# Point mutations in a minibinder against a Bradyrhizobium RiboL-PSP-HEPN domain-containing protein

Target, a RiboL-PSP-HEPN domain-containing protein: MLEEHEASQQEKMFEEAHRRATERIKAYEECIITVLKGHLAAEQALNYLLTAGKRRKRGRKFAGKMYVARGLFVEEMTKELWKLLEVGNDLRNSIAHGDKQGTIDNRIIELRKAFIDANTPEQKKHIEAMSEPQMITMAFSQCSSHITVAADRIERAS

Starting minibinder, 65 residues: GDEETRKKYQGMNLEELIIMQFALNDELHQLIKQGNTEEADKVTRKIYIILPIARARQAEYDAQQ

Backbone model:
């Protein structure tokens, strides 16, 4: 009777521990996939802006594209939004280089700070409340949407 | 159309506009990834409309603080 109760309790503890471990692995994978997808979409937006701005010599790397794109001085991208995109690129590079999880975790923290810095104090509460995947998605989304809007404005003006 | 969209956003308070801006940014991001140019153009126009409205509402809020 007591042995059967203890075995049932141990089974529940193991199942809970396994569930927690599974959830942590899934959350980490979701963040990695989210960074890679966000970075890809931001690069597509950069390509669009550079084409709209007639910048044929743009280099092949993300950082080079950002450098050339900043030279267009589009109003849709503030200094803080360019910094946010730079931090996002650093995070993506850390993942691609196989950096330690602690390093990647610190870069995610840096991304949230840069995201807050690129927005108003009233937006800060919303950004602070986001899960890490949500925050990563929204950070890249704000950058890529503002870049796309700038590119579209330039094309319509020409 | 655009007139209906503008009236909708003009009726929103600052918090509603902030949430809508995040939603529009995400929607455009997804549509660009999908290659859905036609729908992406529609969302781009919504962002053009909301940005000055949200900026004006933020300025009103700042003046009251």
């Amino acid at each position: 009777m007591l042995e059967e109760h203890e075995a049932s309790q141990q089974e529940k503890m193991f199942e809970e521990a396994h569930r927690r471990a599974t959830e942590r692995i899934k959350a980490y994978e979701e963040c990695i996939i989210t960074v890679l997808k966000g970075h890809l979409a931001a690069e597509q937006a950069l390509n669009y802006l550079l084409t709209a701005g007639k910048r044929r010599k743009r280099g092949r790397k993300f950082a080079g594209k950002m450098y050339v794109a900043r030279g267009l001085f589009v109003e849709e991208m503030t200094k803080e939004l360019w910094k946010l995109l730079e931090v996002g690129n650093d995070l993506r590079n850390s993942i691609a280089h196989g950096d330690k999880q602690g390093t990647i975790d610190n870069r995610i923290i840096e991304l949230r700070k840069a995201f807050i810095d690129a927005n108003t104090p009233e937006q800060k509460k919303h950004i602070e409340a986001m899960s890490e995947p949500q925050m990563i998605t929204m950070a890249f989304s704000q950058c890529s949407s503002h870049i796309t809007v700038a590119a579209d404005r330039i094309e319509r003006a020409s | 159309g655009d007139e209906e969209t503008r009236k909708k956003y003009q009726g929103m308070n600052l918090e509603e506009l902030i949430i809508m801006q995040f939603a529009l940014n995400d929607e455009l991001h997804q549509l660009i990834k999908q290659g859905n140019t036609e729908e992406a153009d529609k969302v781009t126009r919504k962002i053009y409309i909301i940005l000055p409205i949200a900026r004006a509402r933020q300025a009103e809020y700042d003046a009251q603080q």

The site is mostly helical. The binder's second helix runs from target Glu122 and His126, past Phe115, Met130 and Met138, to Ser141, Ser145 and Lys37. Its third helix meets target Val149 and Asp152 at one end and Thr120 and Glu122 at the other. All structures and binding effects described here are computed, and none is measured experimentally.

## Ile18→Ser

Predicted affinity decreases with Ile18→Ser. In the starting design, Ile18 rests against target Glu122, Gln123 and His126. The variant cannot be placed reliably, but serine is probably too small to cover this surface.

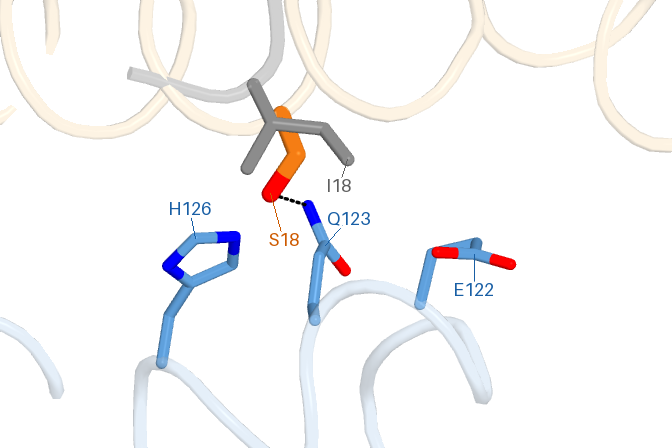
Ile18→Ser beside target Glu122, Gln123 and His126, with the old side chain in gray, the new one in orange and target residues in blue. In every panel, a dashed line is a polar contact in that particular model; the text follows the consensus of the predictions, so the two can differ.

## Asp62→Leu

Asp62→Leu is predicted to be strongly deleterious. Asp62, on the third helix, lies near target Glu122, so removing its negative charge might seem useful. The variant has no dependable modelled position, and the contacts do not explain the loss.

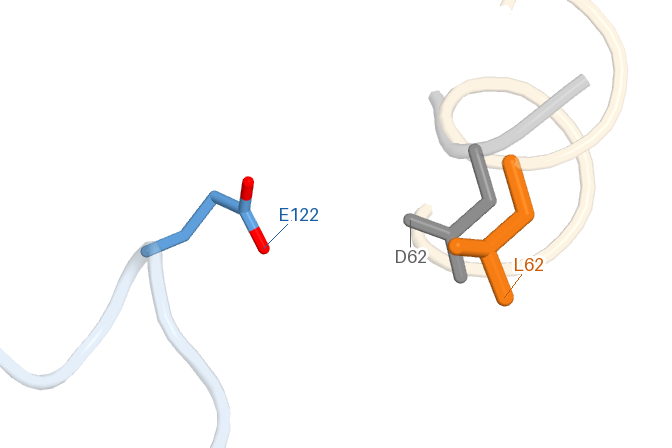
Asp62→Leu near target Glu122, with the variant superimposed on the earlier design's pose.

## Phe22→Lys

Phe22→Lys is expected to reduce affinity greatly. The binder's ring sits among target Phe115, His126, Met130 and Met138. The variant's placement is uncertain, but this largely hydrophobic patch is likely a poor setting for a charge. The starting sequence remains the best design so far.

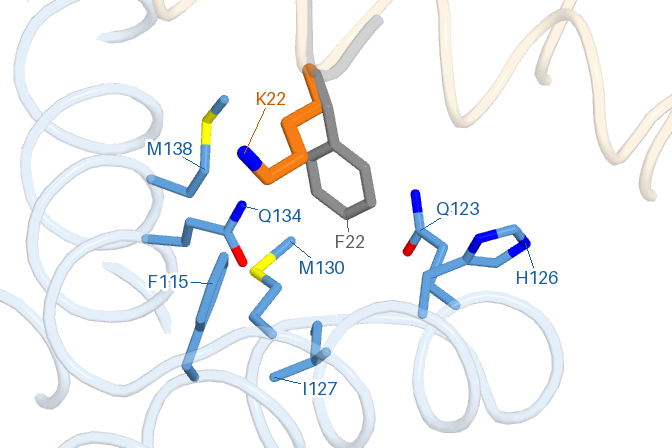
Phe22→Lys among target Phe115, His126, Met130 and Met138, with the variant overlaid on the earlier design's pose.

## Tyr48→Glu

Tyr48→Glu comes out ahead in the prediction and is carried forward. On the third helix, tyrosine lies against target Val149 and Arg153. Glutamate keeps the Val149 contact and forms a salt bridge with target Arg156. That pairing appears to outweigh both the nearby negative charge of target Asp152 and the loss of packing between binder Lys33 and target Lys37.

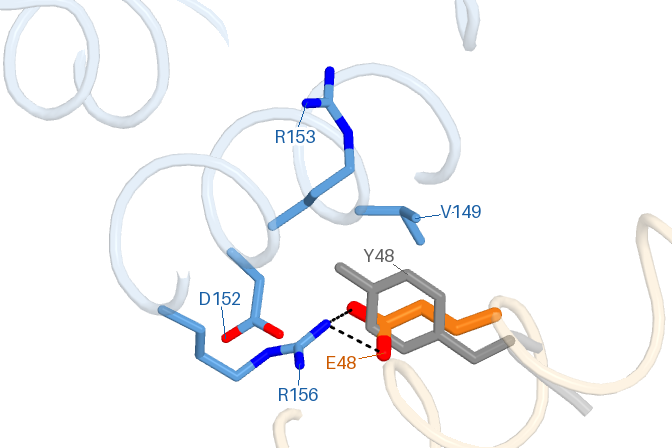
Tyr48→Glu with target Val149, Asp152, Arg153 and Arg156.

## Glu48→Arg

With Glu48→Arg, predicted affinity increases again, making this the best design so far. Arginine reverses the charge relationships, bridging to target Asp152 while lying near the like-charged Arg156. It also packs against both Val149 and Arg156, so its advantage may come from combining a salt bridge with a longer side chain.

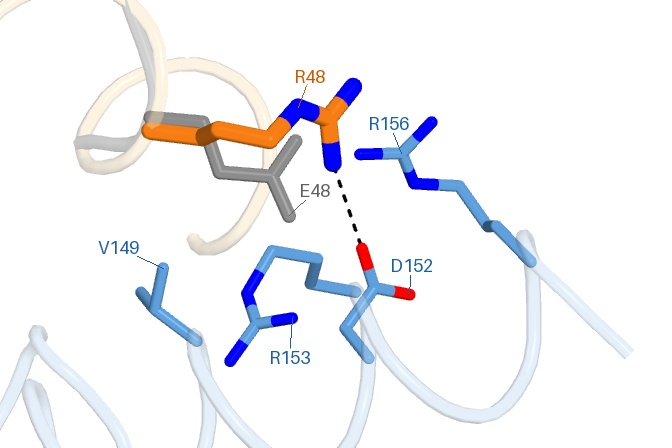
Glu48→Arg with target Val149, Asp152, Arg153 and Arg156.

## Asn25→Phe

Asn25→Phe is predicted to be beneficial and is kept alongside Arg48. Midway along the second helix, asparagine touches target Ser141, Gln142 and Ser145, hydrogen bonding to the last. Phenylalanine gives up that bond but extends the packing to target Met138 and His146, while binder Asp26 loses contact with Met138. The broader coverage probably more than repays the lost bond.

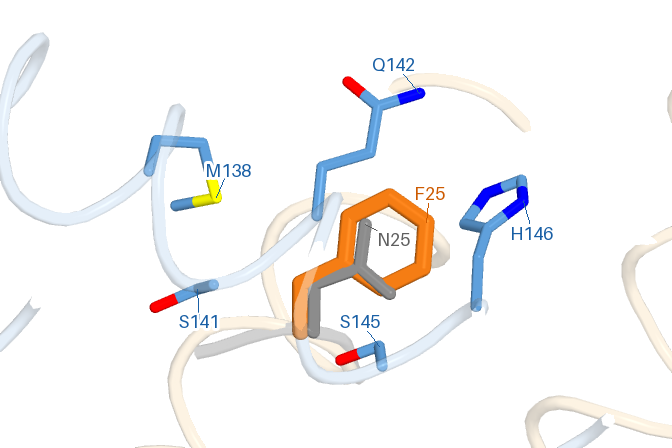
Asn25→Phe against target Met138, Ser141, Gln142, Ser145 and His146.

## Leu14→Arg

The Leu14→Arg design comes out far behind in the prediction. Leucine, early in the second helix, packs against target Glu122, and arginine forms a salt bridge there instead. However, binder Glu15 loses its hydrogen bond to target His126, and binder Ile18 no longer touches Glu122 or His126. The new charge pair seems to come at the expense of its neighbors.

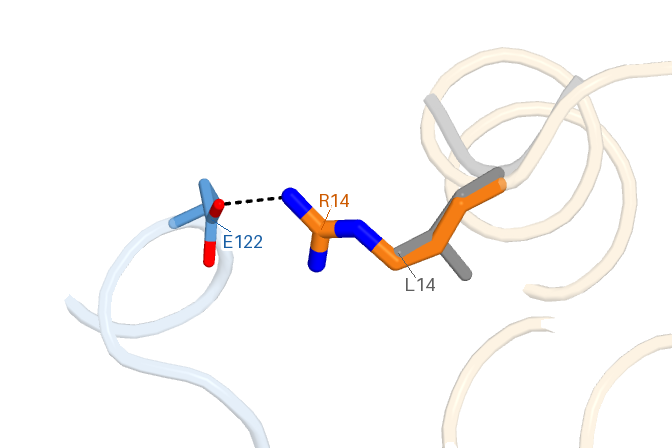
Leu14→Arg beside target Glu122, with the old binder superimposed on the new pose.

## Arg48→Glu

Predicted affinity decreases sharply with Arg48→Glu, so arginine stays. Glutamate again touches target Val149 and bridges to Arg156, and binder Asp26 regains target Met138. The salt bridge to Asp152 and the packing against Arg156 are lost. The preference for arginine thus holds with either asparagine or phenylalanine at binder position 25.

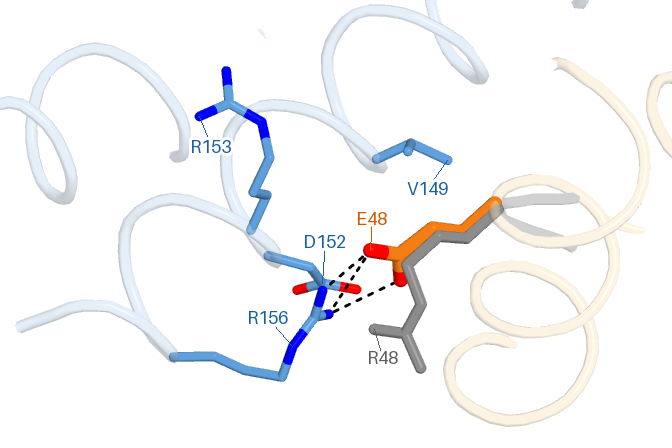
Arg48→Glu with target Val149, Asp152, Arg153 and Arg156.

## Gln58→Met

Gln58→Met is predicted to be very harmful. From the third helix, glutamine touches the target's loop residue Thr120 and hydrogen bonds to it and to Glu122. The variant yields no trustworthy binding arrangement. Methionine is similar in size but lacks the amide, which suggests that those bonds help anchor this end of the binder.

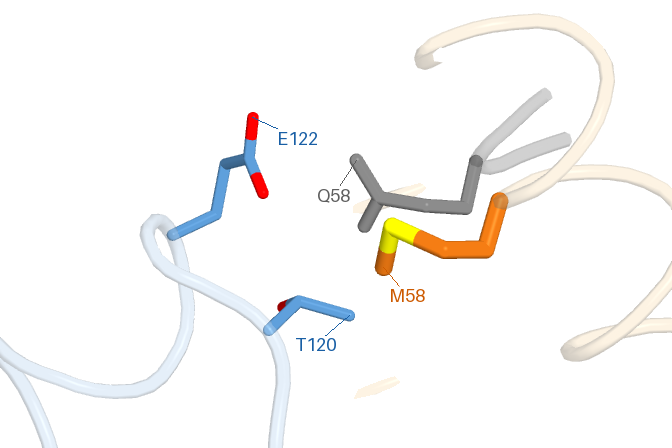
Gln58→Met near target Thr120 and Glu122.

## Phe25→His

Phe25→His is expected to reduce affinity and is not retained. Histidine preserves most of the ring's contacts and hydrogen bonds to target Ser145, but it no longer reaches His146. Binder Leu14 also loses contact with target Glu122. A larger, less polar ring appears to be worth more here than the bond.

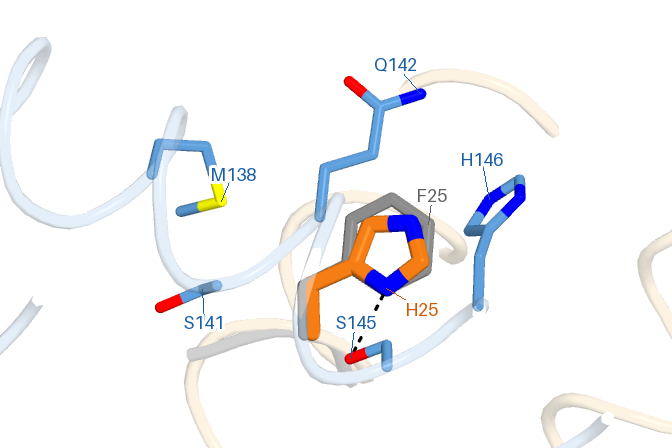
Phe25→His against target Met138, Ser141, Gln142, Ser145 and His146.

## Leu28→Asn

Leu28→Asn is expected to enhance affinity, and it joins Phe25 and Arg48 in the best design so far. On the second helix, leucine simply rests against target Ser145 and Thr148, whereas asparagine hydrogen bonds to them. A compact amide plausibly suits these hydroxyl-bearing residues better than a hydrocarbon of similar size.

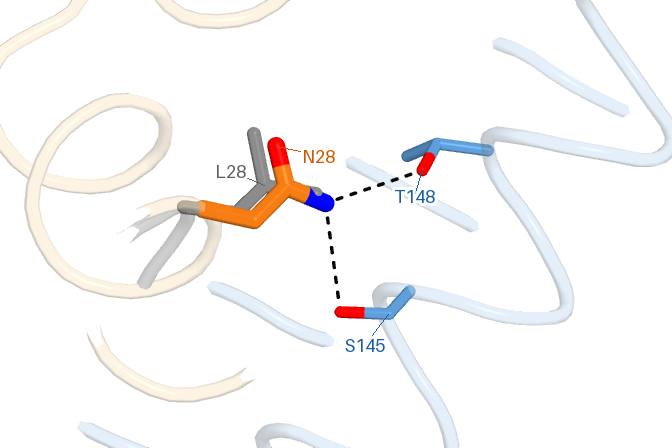
Leu28→Asn facing target Ser145 and Thr148.

## His29→Lys

A large decrease in predicted affinity follows His29→Lys. Histidine lies against target Thr137 and Ser141, and lysine keeps these contacts while adding Ala41, so packing alone does not account for the result. One possibility is that a full positive charge is unfavorable near target Lys37.

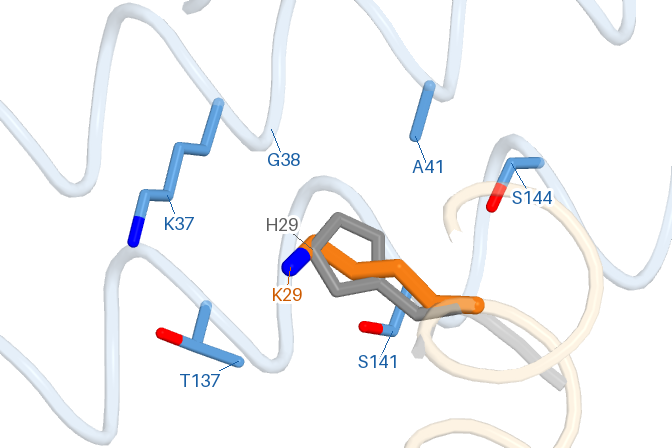
His29→Lys among target Lys37, Ala41, Thr137 and Ser141.

## Asn28→Glu

Asn28→Glu is predicted to be strongly deleterious, so asparagine is kept. Glutamate holds the hydrogen bond to target Ser145 but loses the bond to Thr148, while binder Asp26 regains target Met138. The longer, charged side chain normally only accepts hydrogen bonds, and it probably fits less well than an amide that can also donate them.

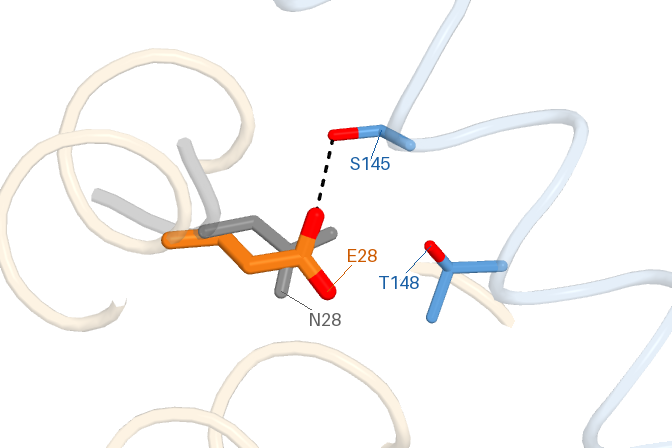
Asn28→Glu facing target Ser145 and Thr148.

## Phe25→Ser

In the prediction, Phe25→Ser falls far behind the best design so far. Serine touches target Ser141 and hydrogen bonds to Ser145, but gives up Met138, Gln142 and His146. Among the accompanying shifts, binder Phe22 loses target His126, and binder Asn28 trades its bond to Ser145 for simple contact. New packing by binder Asp26 and His29 apparently cannot replace the ring.

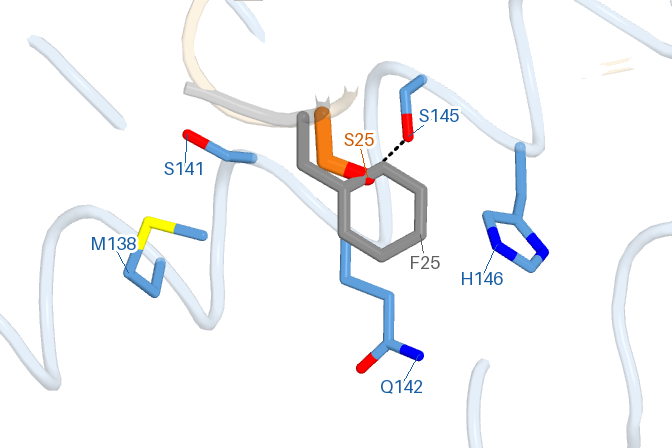
Phe25→Ser against target Met138, Ser141, Gln142, Ser145 and His146.

## His29→Ala

Predicted affinity decreases with His29→Ala, and histidine stays. Alanine only grazes target Thr137 and Ser141, where histidine packs. Binder Phe25 exchanges its packing against Ser141 for a backbone hydrogen bond, while binder Phe22 and Asp26 pick up target Gln123 and Met138, respectively. These adjustments seem insufficient to offset the missing ring.

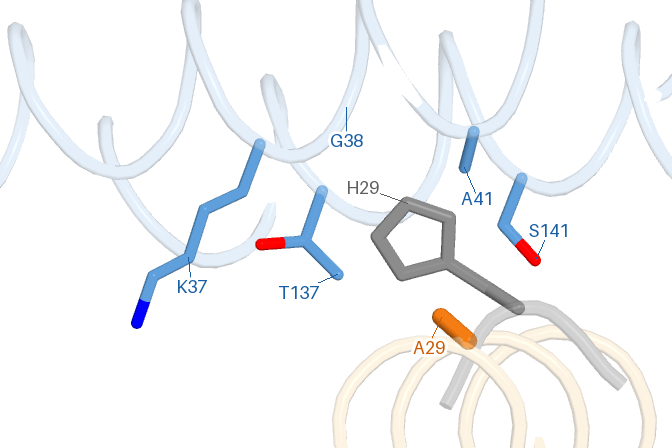
His29→Ala among target Lys37, Ala41, Thr137 and Ser141.

## Lys33→Leu

Lys33→Leu is predicted to be helpful and is retained. Near the end of the second helix, lysine lies against the like-charged target Lys37. Leucine keeps that contact and also reaches target Leu40 and Ala41. Relief of repulsion and added hydrophobic packing may both contribute.

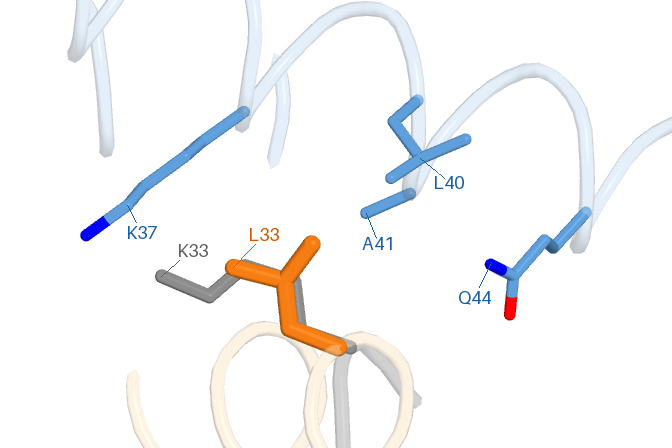
Lys33→Leu beside target Lys37, Leu40, Ala41 and Gln44.

## The resulting design

The best design overall carries Asn25→Phe/Leu28→Asn/Lys33→Leu/Tyr48→Arg. It comes out far ahead of the starting design in the prediction, and its interface is modelled with confidence.

Final sequence: GDEETRKKYQGMNLEELIIMQFALFDENHQLILQGNTEEADKVTRKIRIILPIARARQAEYDAQQ

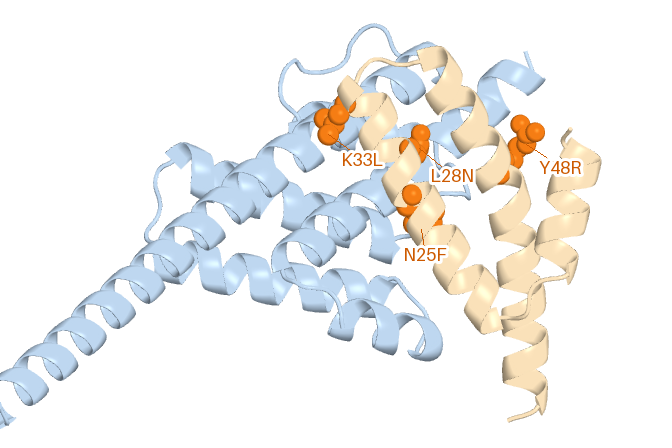
The final complex, with the target in pale blue, the binder in pale orange and the side chains that differ from the start as orange spheres.

## What this target wants from a binder

The predictions favor a hydrophobic face on the binder's second helix: Ile18 against target His126, Phe22 in the patch around target Phe115, Met130 and Met138, and Phe25 spanning target Met138 to His146. Farther along, they favor histidine at binder position 29 and leucine at 33, beside target Lys37, Leu40 and Ala41.

Polar side chains are favored where they have well-placed partners. Binder Asn28 offers an amide to target Ser145 and Thr148, binder Gln58 does the same for target Thr120 and Glu122, and binder Arg48 pairs with target Asp152.

In the binder, the predictions disfavor smaller side chains at 18, 25 and 29, lysine at 22 or 29, glutamate at 28 and methionine at 58. Charge matching alone is an unreliable guide: near target Glu122, both adding a salt bridge with Leu14→Arg and removing a like charge with Asp62→Leu greatly reduce predicted affinity.